Interviewer: The target is a bacterial carrier domain-containing protein, and the binder is a nanobody, numbered sequentially along its chain.
Target: MTSTEHEKTQRDEQARAAISELLARIAPGNDLDAIPPDADLRTELDLDSMDFLGFVVGLDDKVGVAVPEEDYPKLTTMRGAVEYVASHLPGPR
Starting nanobody: QVQLVESVGGLVQPGDSLRLSCAASGPNIDVLSMAWFRQVPGKEREFVSHILLDFWIDYADSVEGRFTISRDSAKRTVYLQMNTLAPEDTAAYYCAAFAKDLLRRRLLGPSYSWGQGTLVTVSS

A model of the two together, with the target as the first chain:
Amino acid sequence: MTSTEHEKTQRDEQARAAISELLARIAPGNDLDAIPPDADLRTELDLDSMDFLGFVVGLDDKVGVAVPEEDYPKLTTMRGAVEYVASHLPGPR
Amino acid sequence: QVQLVESVGGLVQPGDSLRLSCAASGPNIDVLSMAWFRQVPGKEREFVSHILLDFWIDYADSVEGRFTISRDSAKRTVYLQMNTLAPEDTAAYYCAAFAKDLLRRRLLGPSYSWGQGTLVTVSS
């Protein structure tokens, strides 16, 4: 594994952990690991629009990822959310 | 800080329509979403409708099909068109906005900023 691949894996793991922690609080009683990566989280977790807003706000609070409104559709699947958050995590500098 | 100014409500008859508006103001703010809540005296404030940009609109079951939420193109004013009003719709209606101060990256906390409330009375 190259240094760049190691860093990407670490960002993916950090992103997934943050997302999972937030969604577990927003929609308790769901098995997040059982959700297919491309399934619509809104349907799978029975989210309403205020829950989704809480998720977006939570990403900024928890990991410093501010999501502009045009990017909200990218966060509707686990795969999309992880990729988005991982690519937008603040760097070590 | 976001300031919200709600339109005047009114006294109407069953079956009538009424349109409420709420304008958000403040320097250097990004209004992410706007919502309407209502409260009957002595009861908890209840959700009515929420609009998250052009991405997502929700309604409480009790108003779906009768109420319509919308925003203007500047996304700083929200409207609530209330059709087929019934006495059970009598309440103080509150506008709420969730906004982010982009210059400070400070959110208005986990809750909305609230308007002053406006009374809608549907005679029985």
What is the site like?

Designer: It is mostly helical, with nonpolar and aromatic residues such as M50, F52, L53 and Y72 alongside acidic D48, D60 and E69. All structures and binding changes here come from computation, with nothing measured in a lab.

Interviewer: The first step is K100R with Y112F in CDR3. The start has no reliable pose, so the old contacts are unknown. Does this compromise recognition?

Designer: No, predicted recognition improves, and this becomes the running best. F112 rests on target M50 and L53, while R100 finds no stable partner. Phenylalanine plausibly suits that greasy patch, though neither swap is tested alone.

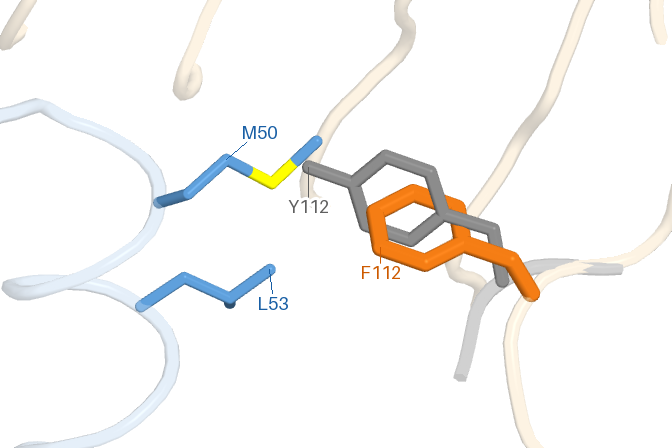
Y112F beside target M50 and L53, with the old side chain gray, the new one orange and target residues blue. Throughout, dashed lines are the polar contacts of just the one model drawn; the text follows the consensus of the predictions, so the two can differ.

Interviewer: Binder S33 lies against target L53, and L107 grazes target D60. How would you categorise S33G with L107Y?

Designer: Strongly affinity-reducing in the prediction, with no dependable pose. Glycine may loosen CDR1, or tyrosine may crowd the interface's edge.

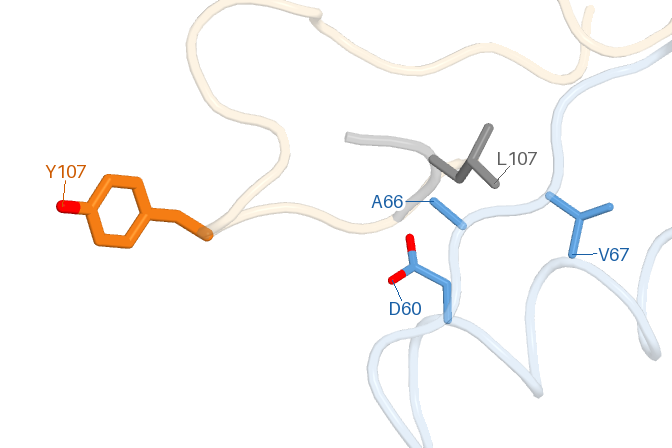
L107Y laid onto the earlier pose, near target D60, A66 and V67.

Interviewer: Binder L32 brushes target Y72. Binder D58 hydrogen-bonds to target S49's backbone but sits against like-charged D48. Is L32N with D58S favourable?

Designer: No, it is predicted to be unfavourable. S58 bonds to S49 and N32 skims E69, but the pose shifts. Binder K75 loses its salt bridge to target E69, and F112 leaves target L53. Those losses may outweigh the relief from repulsion.

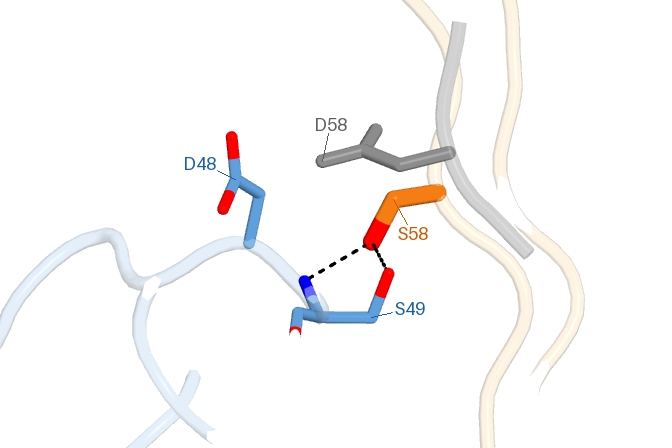
D58S beside target D48 and S49.

Interviewer: In CDR2, L52 meets target F52, L53 and Y72, while F55 meets target F52, Y72, P73 and T76. Does L52F with F55E strengthen binding?

Designer: No, predicted binding gets far weaker, and no convincing pose remains. Glutamate probably suits this aromatic patch poorly, and a ring at 52 may not fit.

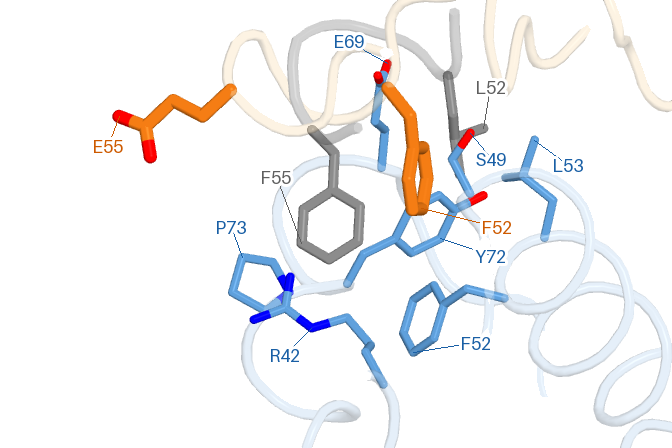
L52F and F55E with target F52, L53, Y72 and P73.

Interviewer: Binder L53 touches target E69 and Y72, and W56 spans target R42, L47, D48, S49 and F52. Does L53R with W56Y gain or lose affinity?

Designer: It loses much of its predicted affinity, along with any clear pose. Arginine near E69 looks attractive, but tyrosine may cover too little of the surface that tryptophan fills.

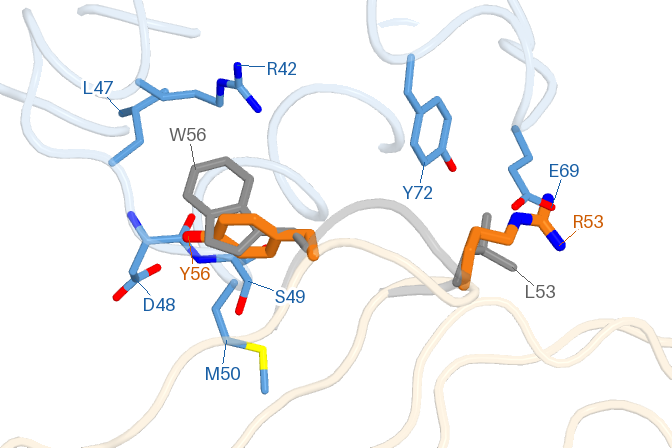
W56Y and L53R laid onto the earlier pose, near target R42, L47, E69 and Y72.

Interviewer: Binder D54 sits near like-charged target E69, and L108 has no consistent contact. Does D54G with L108P compromise recognition?

Designer: Yes, modelled recognition is compromised. Neither new residue holds a contact, binder H50 and F112 leave target L53, and binder L53 leaves target Y72. Glycine and proline both alter backbone preferences, so the loops may be reshaped.

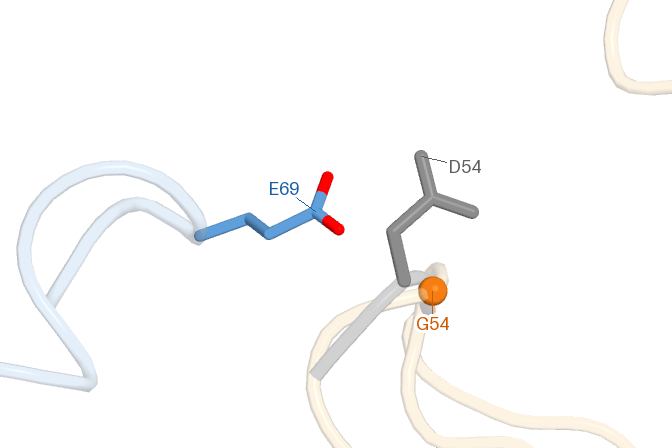
D54G near target E69.

Interviewer: Categorise L32K with F55Y. Binder L32 only skims target Y72, while F55 occupies the patch around F52 and P73.

Designer: Affinity-reducing, by prediction, and the pose becomes uncertain. The added hydroxyl may be awkward to bury, though the lysine could equally be responsible.

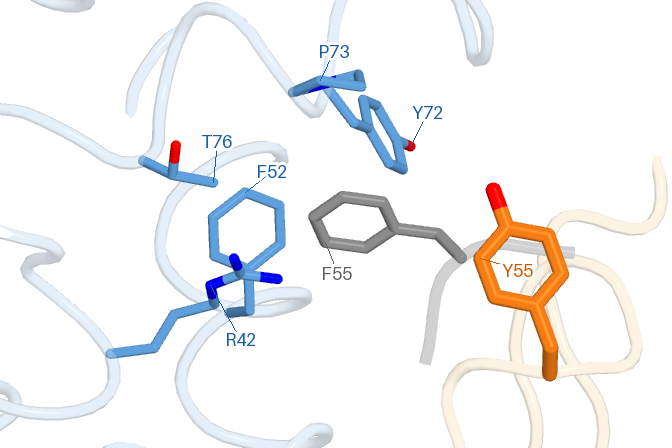
F55Y laid onto the earlier pose, near target F52, Y72, P73 and T76.

Interviewer: Binder W56 covers target R42, F52 and the stretch from L47 to S49, and L107 just reaches D60. Is W56I with L107K favourable?

Designer: No, it is predicted to be very unfavourable, with no trustworthy pose. Isoleucine is hydrophobic but lacks a broad, flat ring, and a lysine near D60 brings no evident rescue.

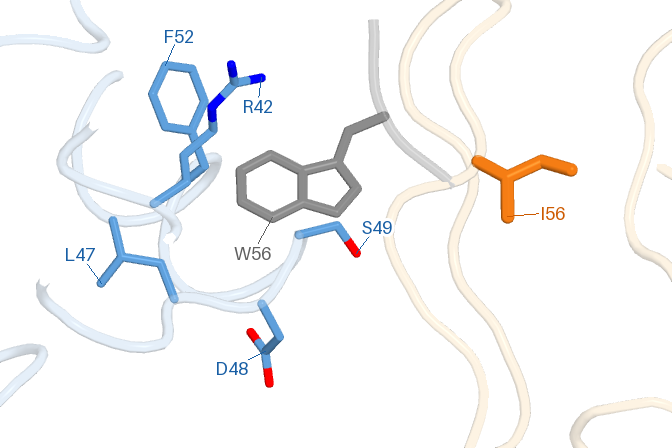
W56I laid onto the earlier pose, near target R42, L47, D48, S49 and F52.

Interviewer: Binder D54 still neighbours target E69, and L108 still has no partner. Does D54M with L108I strengthen binding?

Designer: No, computed binding gets weaker. Neither replacement makes a lasting contact, and binder D58 moves away from like-charged target D48. The contacts don't explain the loss.

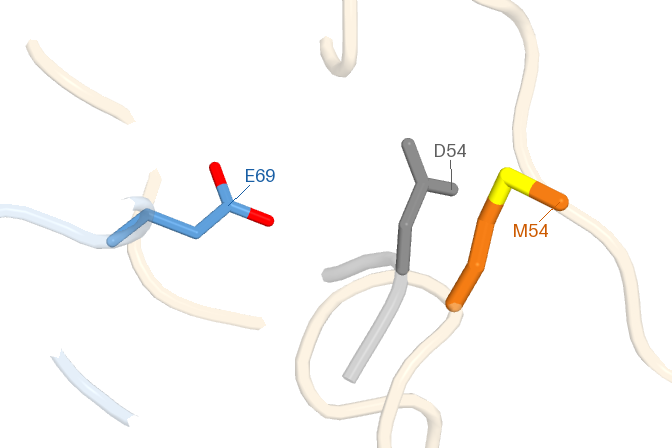
D54M near target E69.

Interviewer: Binder D58 bonds to target S49 beside D48, and L107 lightly touches D60. Does D58N with L107N gain or lose affinity?

Designer: Neither; predicted affinity is about the same, so the running best stays. N58 keeps the backbone bond and adds another to S49, while N107 settles on target V57. Position 58 apparently doesn't need a charge.

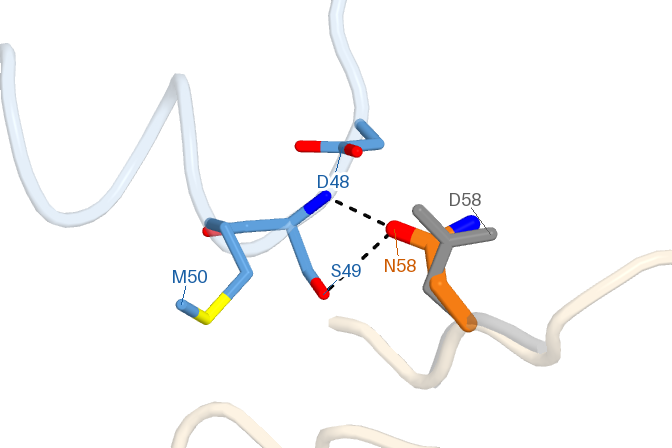
D58N with target D48, S49 and M50.

Interviewer: Binder D54 lies by target E69, and F55 against target F52, Y72, P73 and T76. Does D54V with F55W compromise recognition?

Designer: Yes, the prediction has it compromised. V54 hardly reaches E69, and W55 retains only Y72. Binder R100 gains a bond to target V67's backbone, but F112 leaves target L53. Tryptophan may be too large to sit where phenylalanine does.

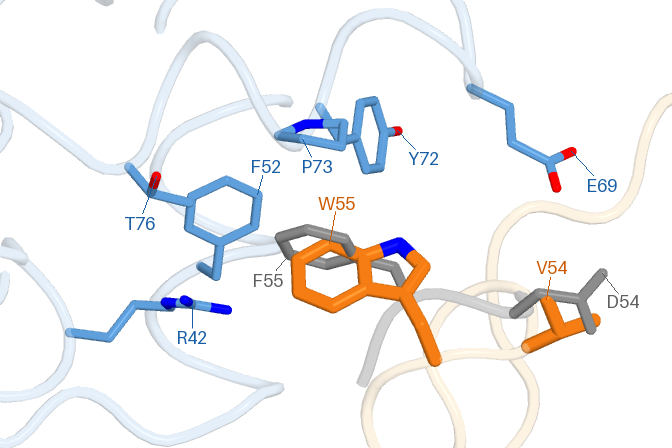
F55W and D54V with target F52, E69, Y72, P73 and T76.

Interviewer: Binder D30 has no regular contact, and F98 leans on target V57. Where do you place D30E with F98R?

Designer: Strongly affinity-enhancing in the prediction, and it becomes the running best. E30 reaches target P68, despite nearby E70, and R98 lies on target L53. Binder L32 gains a backbone hydrogen bond to target Y72, L52 adds target S49, and F55 adds target R42, though binder L53 leaves Y72. The loops seem to seat better, but the credit can't be divided between the swaps.

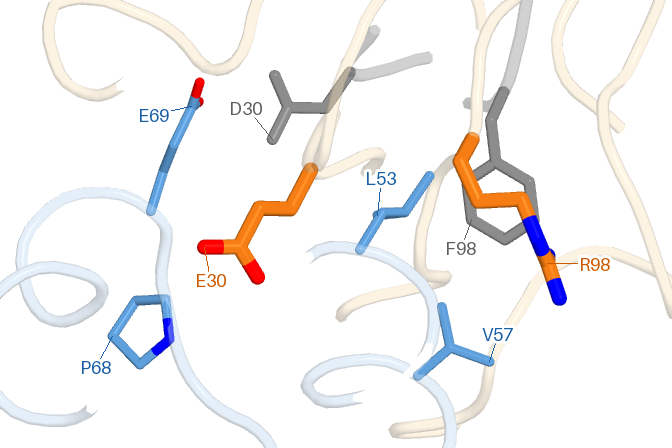
F98R and D30E with target L53, V57, P68 and E69.

Interviewer: Binder W56 keeps its footprint around target L47 and F52, while R105 makes no steady contact. Is W56S with R105G favourable?

Designer: No, it is modelled as highly unfavourable, without a credible pose. Serine presumably leaves the tryptophan's surface bare, although glycine could also unsettle CDR3.

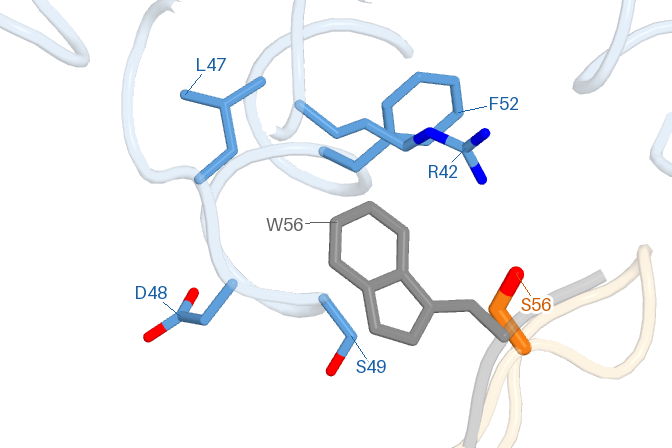
W56S laid onto the earlier pose, near target R42, L47, D48, S49 and F52.

Interviewer: Binder L53 now rests only on target E69, and W56 on that same broad surface. Does L53G with W56S strengthen binding?

Designer: No, expected binding is much weaker, again with no settled pose. W56S is common to this step and the previous one, which points toward the missing ring.

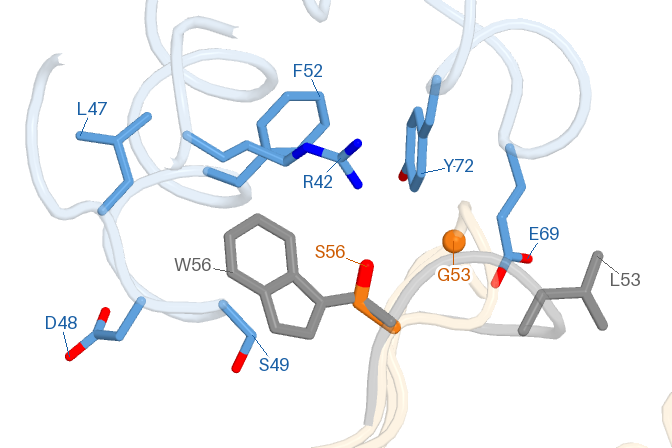
W56S and L53G laid onto the earlier pose, near target R42, F52, E69 and Y72.

Interviewer: Binder L53 touches target E69, and L103 has no stable contact. Does L53G with L103R gain or lose affinity?

Designer: Neither; computed affinity is roughly conserved, and the running best stands. G53 grazes E69 and R103 finds no partner. Binder L32 loses its bond to target Y72, and L52 its contact with S49. The leucine at 53 seems dispensable, which further implicates W56S in the previous step.

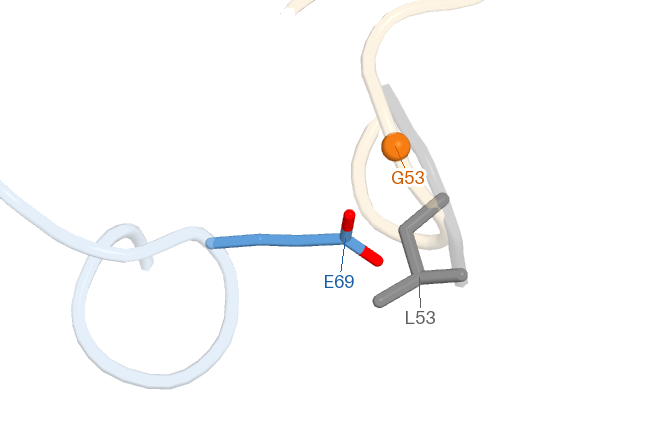
L53G near target E69.

Interviewer: Binder R98 sits on target L53, and L107 now presses on target D60. Does R98K with L107F compromise recognition?

Designer: Yes, predicted recognition is badly compromised. Both new residues keep those partners and add target V57. However, binder L32 loses its bond to target Y72, L52 leaves S49, and R100 leaves A66. The new contacts may pull the loops out of place, and either swap could be the cause.

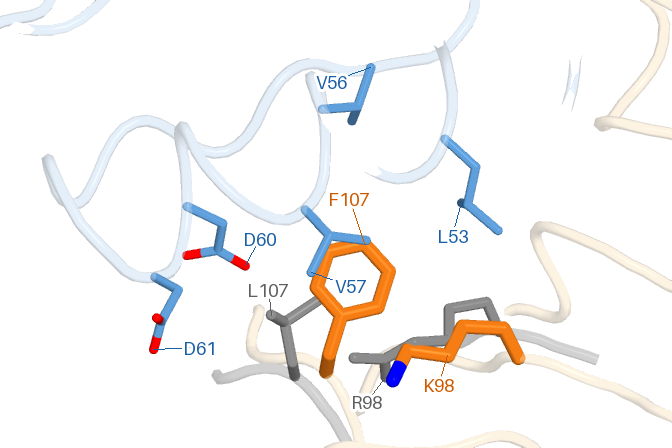
L107F and R98K with target L53, V56, V57, D60 and D61.

Interviewer: Which design is best overall?

Designer: The one carrying K100R, Y112F, D30E and F98R. It is predicted to bind far better than the start, with moderate confidence in its interface.
Final nanobody: QVQLVESVGGLVQPGDSLRLSCAASGPNIEVLSMAWFRQVPGKEREFVSHILLDFWIDYADSVEGRFTISRDSAKRTVYLQMNTLAPEDTAAYYCAARARDLLRRRLLGPSFSWGQGTLVTVSS

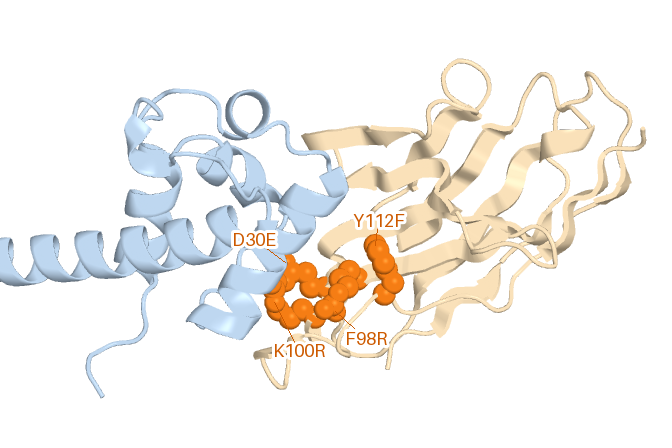
The final complex, with the target pale blue, the binder pale orange and side chains that differ from the start as orange spheres.

Interviewer: What does this target want from a binder?

Designer: The predictions favour a hydrophobic CDR2 core, with L52 and F55 against target F52 and Y72, and W56 across R42, L47 and F52. Binder F37, F47, H50 and F112 cover target M50, and the last two also meet L53. Position 58 suits aspartate or asparagine, bonding to target S49. Around the edge, binder E30 meets target P68, R98 meets target L53, and R71 and R100 form salt bridges with target E69 and D60.

They disfavour shrinking W56, replacing F55 with glutamate or larger rings, and putting aromatics or lysine at 107. Every variant lacking D54 is also predicted to bind worse, so a nearby like charge is not enough reason to remove a residue. Because the swaps come in pairs, each of these preferences remains an inference.